# Side-chain changes in a nanobody against S-adenosylmethionine decarboxylase

An acidic, loop-rich surface poses a difficult chemical problem: its carboxylates and exposed backbone groups are well hydrated, and a binder must repay the loss of that water with accurately placed polar contacts. The target here, S-adenosylmethionine decarboxylase from Bacteria candidate phyla, presented such a site. All structures and binding outcomes below were computed, and none was measured.

Target sequence: MKITTVSFLFSEGEHDLLNDKQAVHDLLHDIVKVANLTPLDYSVHAFEPQGLSATLILSESHIALHTWPEDGTGYVLLSSCMQPDENFIPAASDLIQKAFRASVNTAKELV

Starting nanobody (VHH) sequence: QVQLQESGGGLVQPGGSLRLSCAASGTDVGIAGMGWYRQAPGKERELVASIYRSGRTKYAESVEGRFTISRDNVKNTLYLQMNSLKPEDTAMYYCRDYYYNSWGQGTQVTVSS

Numbering runs sequentially along each chain and follows no antibody scheme. The site included target loop residues E12, G13, E14, P49, Q50 and R101, helical H15, D16, P69, E70 and D71, and strand residue G72.

In the starting nanobody, framework L47 rested against target E14. In CDR2, Y52 hydrogen-bonded to the backbone of target E12 and G13, R56 formed a salt bridge with E12, and K58 bonded to the backbone of E12 and R101. In CDR3, R96 engaged target H15 and D16, while Y98 and Y99 lay against E70 and bonded to Q50 through their backbones. Every change was made in the nanobody, and each design was built on and compared with the incumbent, the best design up to that point.

## Y98W+Y99S

Y98W+Y99S came out ahead of the starting design in the prediction and became the incumbent. In CDR3, W98 kept the tyrosine's packing on target H15 but lost its contacts with E70 and Q50. S99 left target E70, lay against P49 and hydrogen-bonded to Q50. Nanobody Y52 and R53 now met E70, R53 through a backbone hydrogen bond, while R96 lost H15. Pairing a larger ring with a smaller neighbour may have let CDR2 settle closer.

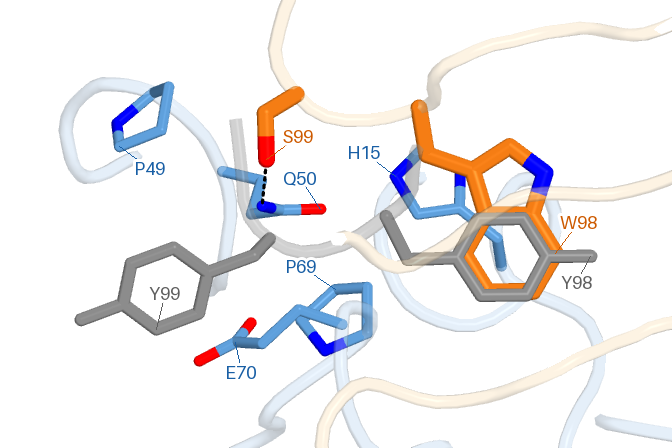
Y98W+Y99S beside target H15, P49, Q50 and E70, with old side chains gray, new ones orange and target residues blue. These views use one predicted model apiece and draw its polar contacts as dashes; some don't hold up in repeat predictions, and the text doesn't count them.

## G33Y+Y52H

The prediction put G33Y+Y52H far behind, with no reliable binding pose. G33 in CDR1 had only grazed target E70, and a tyrosine there may have been too bulky. Histidine at 52 was shorter than the tyrosine that had bonded to target E12 and G13 and lain against E70, D71 and G72.

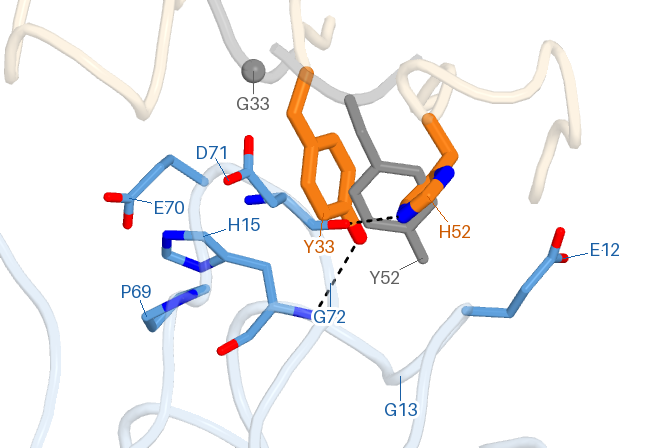
G33Y+Y52H near target E12, G13, E70, D71 and G72.

## K58Y+W98H

K58Y+W98H also fell far behind and could not be placed with confidence. K58 had offered a flexible, positively charged donor to the backbone of target E12 and R101, a role tyrosine would struggle to copy. Histidine at 98 offered less surface to target H15 than tryptophan had.

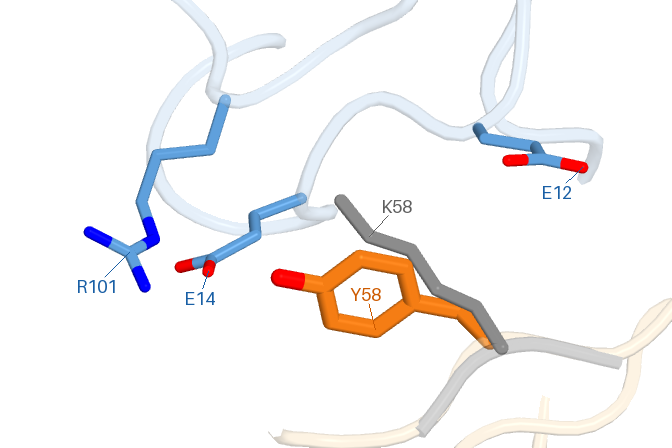
K58Y laid onto the earlier pose, with target E12, E14 and R101.

## R53K+W98Y

With R53K+W98Y, the design came out behind in the prediction. K53 in CDR2 lay against target D71, giving up the arginine's packing and backbone bond at E70. Y98 regained target E70 and Q50, and R96 regained H15, but Y52 lost E70 and S99 lost its bond to Q50. The restored CDR3 contacts apparently did not offset the losses.

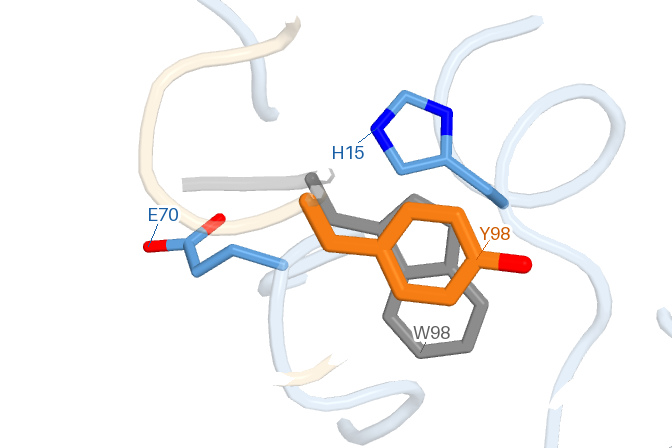
W98Y with target H15 and E70, the old binder laid onto the new pose.

## G33D+R53Y+S99M

G33D+R53Y+S99M finished far behind, and its pose was uncertain. Aspartate at 33 would have brought negative charge close to target E70, while tyrosine at 53 removed a positive charge from the same acidic patch. Methionine replaced the small serine that had met target P49 and Q50. Any of the three could have contributed.

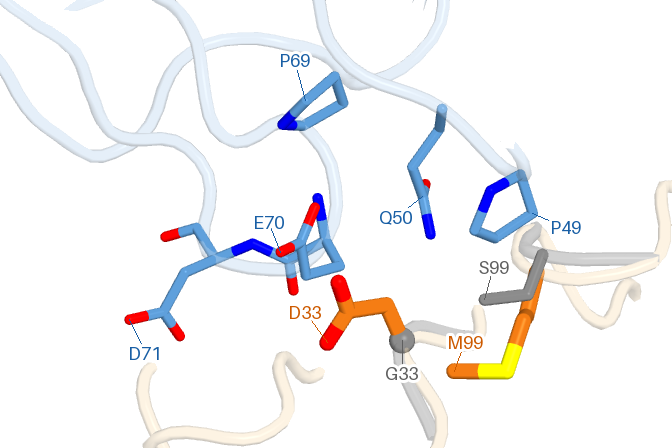
G33D and S99M laid onto the earlier pose, with target P49, Q50, E70 and D71.

## S54T+W98Y

The incumbent stayed in place after S54T+W98Y came out behind in the prediction. S54 in CDR2 had made a backbone hydrogen bond to target D71, whereas T54 had no stable contact. Y98 again reached target E70 and Q50, and R96 recovered H15, but both Y52 and R53 lost E70.

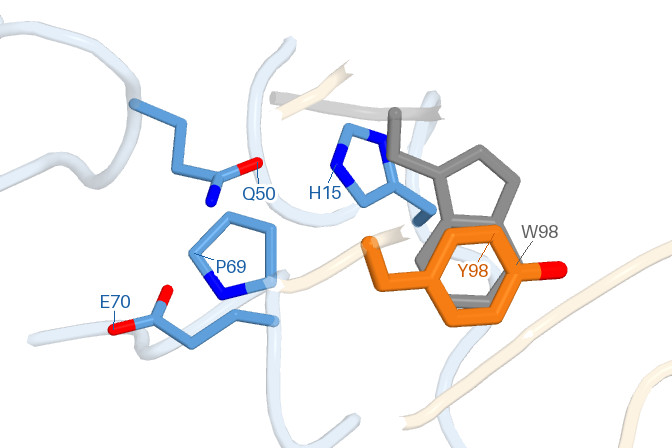
W98Y beside target H15, Q50, P69 and E70.

## R53K+S54T+W98Y

R53K+S54T+W98Y came out about level in the prediction, and the incumbent was kept. T54 again lacked a stable contact and Y98 again met target H15, E70 and Q50, but K53 now formed a salt bridge with D71. That ion pair may have compensated for the lost CDR2 contacts with E70. Both R53K+W98Y and S54T+W98Y had trailed, so the changes did not simply add up.

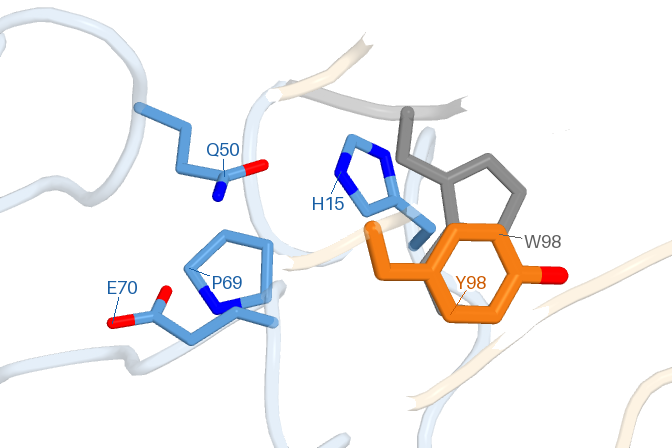
W98Y in the triple variant, with target H15, Q50, P69 and E70.

## R56I+S99G

R56I+S99G landed far behind, without a credible modelled complex. Isoleucine removed the CDR2 salt bridge to target E12 and offered that carboxylate no polar partner in return. Glycine removed the side chain beside target P49 and Q50 and may have loosened CDR3.

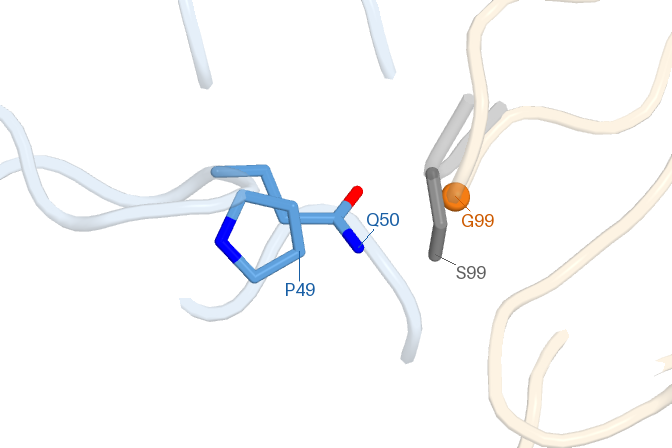
S99G laid onto the earlier pose, with target P49 and Q50.

## S54A+R96K

S54A+R96K came out behind in the prediction. A54 lost the backbone bond to target D71, and K96 lost the arginine's salt bridge with D16, leaving neither with a lasting contact. Lysine preserved the charge, which suggested that reaching D16 depended on arginine's length or its broad guanidinium group.

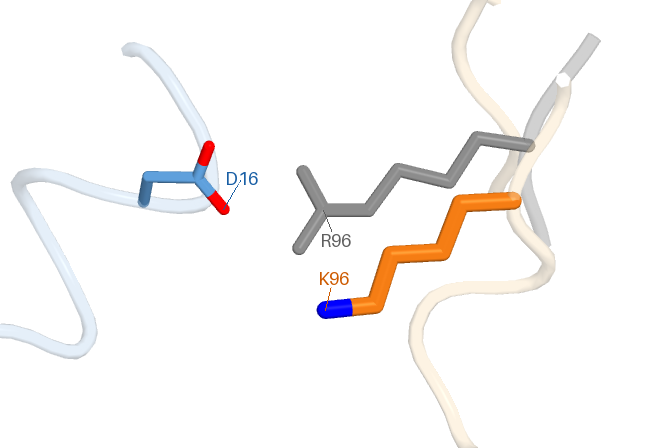
R96K beside target D16.

## W98Y+S99L

The prediction placed W98Y+S99L behind the incumbent. L99 left target P49 for E70 and bonded to Q50 through its backbone, while Y98 touched H15, E70 and Q50. Nanobody R96 regained a bond to H15, but Y52 and R53 lost E70. The arrangement resembled that of the starting design, which had also ranked lower.

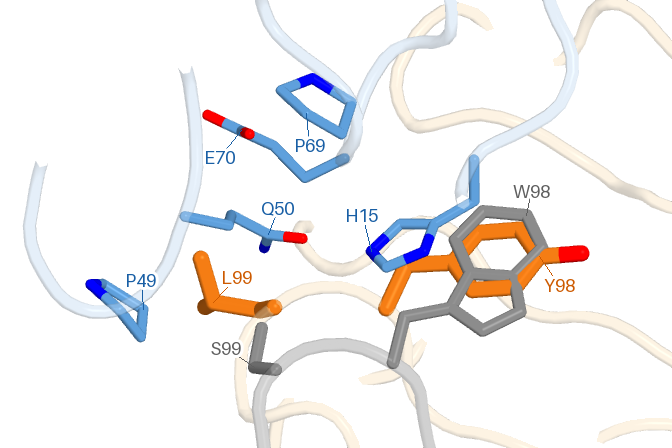
W98Y+S99L among target H15, P49, Q50 and E70.

## Y52N+W98S

Y52N+W98S dropped far behind, and no dependable pose emerged. Two aromatic residues became small polar ones. Asparagine could still donate hydrogen bonds, but probably could not span target E12, G13 and G72 as tyrosine had, and serine left little to cover target H15.

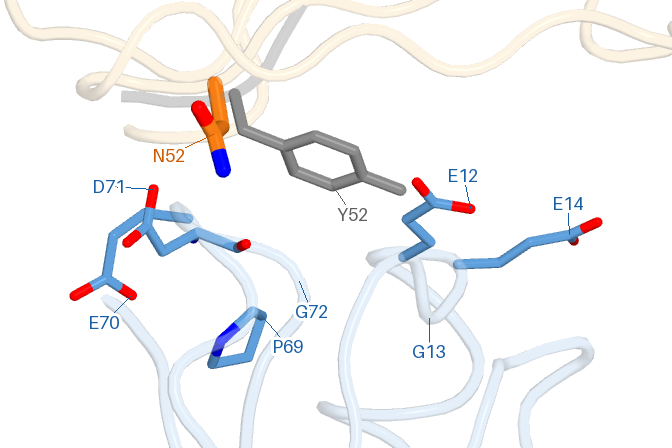
Y52N laid onto the earlier pose, with target E12, G13, E70, D71 and G72.

## I31A+S54T+R56S

I31A+S54T+R56S came out ahead in the prediction, and all three changes were carried forward. Position 31 in CDR1 had no stable contact before or after, and T54 lost the backbone bond to target D71. S56 replaced the salt bridge to target E12 with a hydrogen bond, so that ion pair appeared dispensable. Nanobody Y52 and R53 left E70, but R53 gained a salt bridge with D71 and W98 added E70 and Q50. The gain may have come from this rearrangement and could not be assigned to one change.

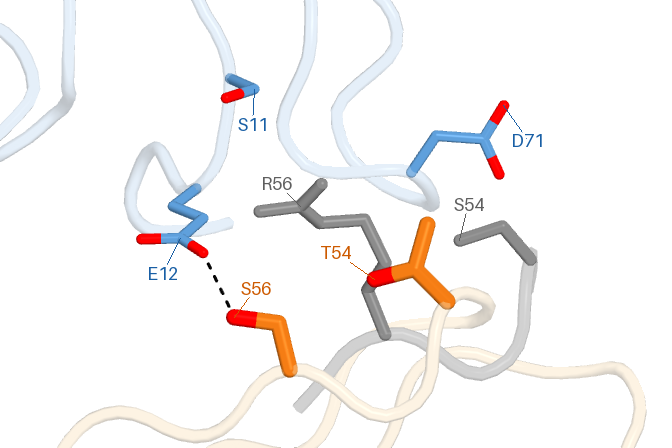
S54T and R56S near target S11, E12 and D71.

## Y52R+R96L

Against the new incumbent, Y52R+R96L came out far behind, with no trustworthy pose. Arginine at 52 suited the site's overall charge, but replaced a ring fitted against target E12, G13 and G72. Leucine at 96 could not preserve the salt bridge with target D16.

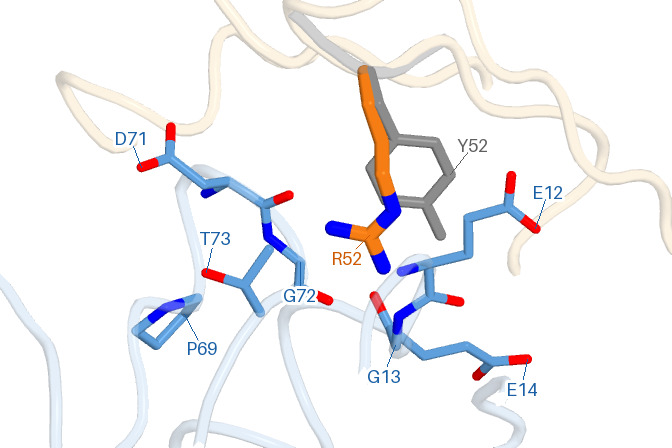
Y52R laid onto the earlier pose, with target E12, G13, D71 and G72.

## R53K+W98R

R53K+W98R likewise trailed by a large margin and yielded no convincing complex. R53 had paired with target D71, as lysine had managed in an earlier design. The loss of the W98 ring from target H15 and E70 was therefore the likelier cause, although it was not tested separately.

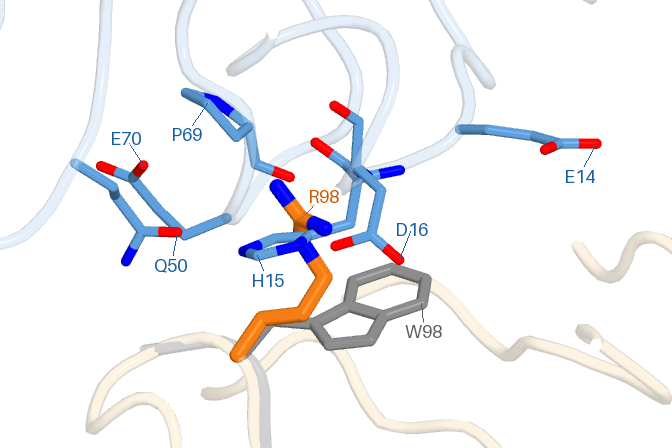
W98R laid onto the earlier pose, with target H15, D16, Q50 and E70.

## S56T+R96M

For S56T+R96M, the predicted outcome was a place behind the incumbent. T56 lay against target E12 without the serine's hydrogen bond, and M96 lay against H15 without the arginine's salt bridge to D16. Packing had replaced two polar interactions, probably a poor exchange beside carboxylates.

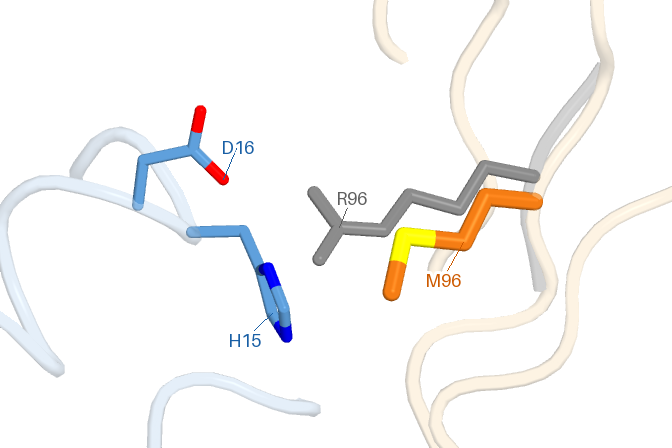
R96M beside target H15 and D16.

## R53H+K58Y+W98N

R53H+K58Y+W98N came out far behind, with its placement unresolved. The changes removed the positive groups that had met target D71 and the backbone of E12 and R101, along with the ring on H15 and E70. Histidine, mostly uncharged at neutral pH, was unlikely to replace the salt bridge.

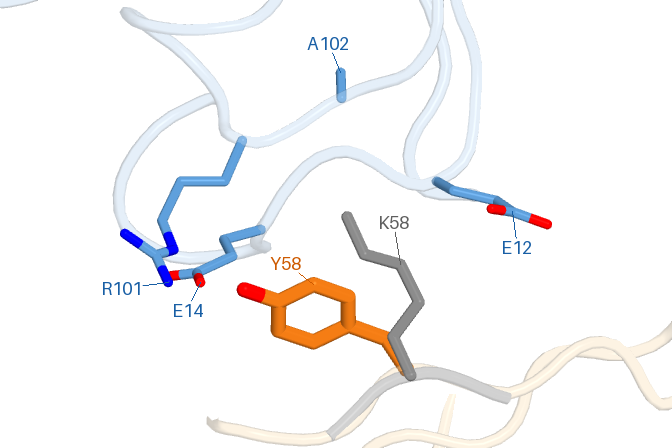
K58Y from the triple variant laid onto the earlier pose, with target E12, E14, R101 and A102.

## G33S+R53W+S99L

G33S+R53W+S99L also ended far behind and lacked a reliable pose. Serine added a side chain close to target E70, and tryptophan could not supply the charge that had paired with D71. Leucine at 99 had earlier kept a backbone bond to target Q50, making the other two changes more plausible causes.

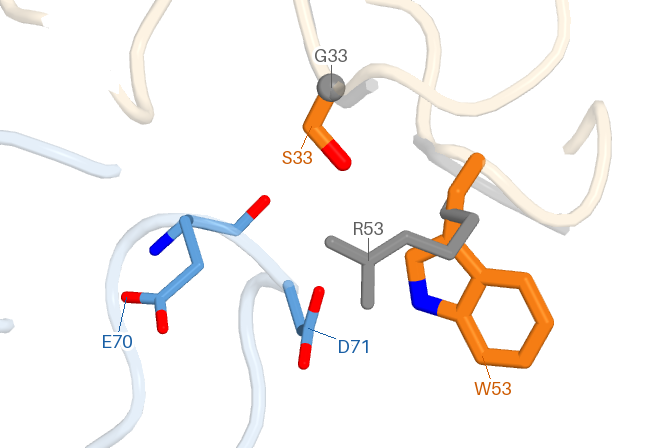
G33S and R53W laid onto the earlier pose, with target E70 and D71.

## D28I+S99H

D28I+S99H came out ahead in the prediction and became the incumbent. Neither residue at CDR1 position 28 made a stable contact, and H99 kept the serine's backbone bond to target Q50. Nanobody A32 gained packing on E70. The contacts explained little of the gain, though removing a negative charge may have eased the approach to an acidic site.

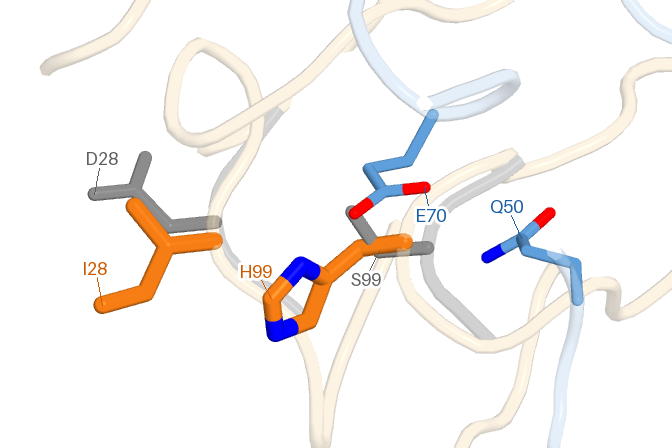
D28I+S99H with target Q50 and E70.

## Y52P+S56K

Y52P+S56K fell far behind in the prediction and gave no secure pose. Proline removed the tyrosine's bonds to target E12 and G13 and its packing on G72, and may have distorted CDR2. Lysine displaced the serine bonded to target E12, but was the less likely culprit because arginine had previously fitted there.

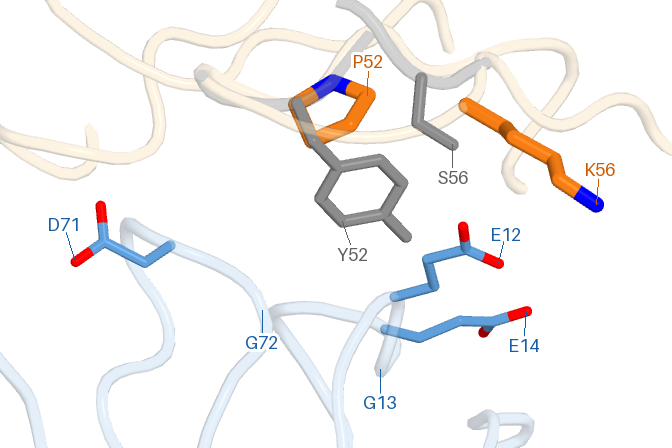
Y52P+S56K laid onto the earlier pose, with target E12, G13, E14 and G72.

## The resulting nanobody

The best design carried D28I+I31A+S54T+R56S+Y98W+Y99H. It came out far ahead of the starting design in the prediction, although its modelled interface was only moderately confident.

Final sequence: QVQLQESGGGLVQPGGSLRLSCAASGTIVGAAGMGWYRQAPGKERELVASIYRTGSTKYAESVEGRFTISRDNVKNTLYLQMNSLKPEDTAMYYCRDWHYNSWGQGTQVTVSS

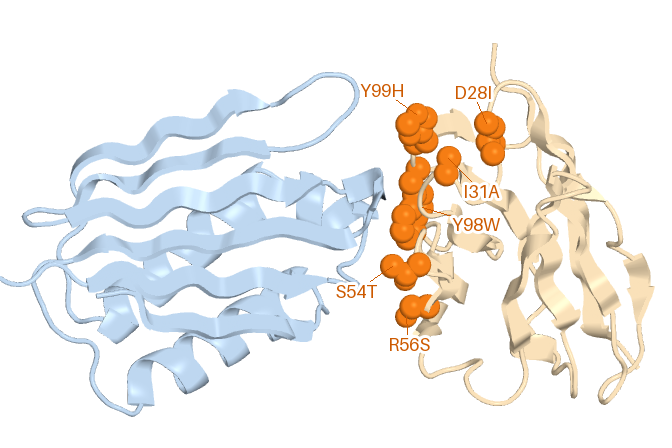
The final complex, with the target pale blue, the nanobody pale orange and side chains that differ from the start as orange spheres.

## What the predictions favored at this site

The predictions favored two aromatic anchors surrounded by well-placed hydrogen-bond donors. Nanobody Y52 bonded to the backbone of target E12 and G13 and covered G72, while W98 lay against H15 and E70. Tyrosine at 98 retained a pose but never came out ahead of tryptophan.

Positive charge was favored where it had a specific partner: nanobody R53 at target D71, R96 at D16 and H15, and K58 at the backbone of E12 and R101. A small serine sufficed at 56 to bond to target E12. Position 99 reached target Q50 through its backbone and accepted several side chains, with histidine in the best design. Nanobody A32 and G33 sat close against target E70, and L47, never varied, covered E14.

The changes to avoid were replacing Y52, K58 or R96, adding a side chain at 33, placing a ring at 53, and putting anything other than tryptophan or tyrosine at 98. Every design changed several residues at once, so these predicted preferences rested on recurring patterns and remained inferences for any single position.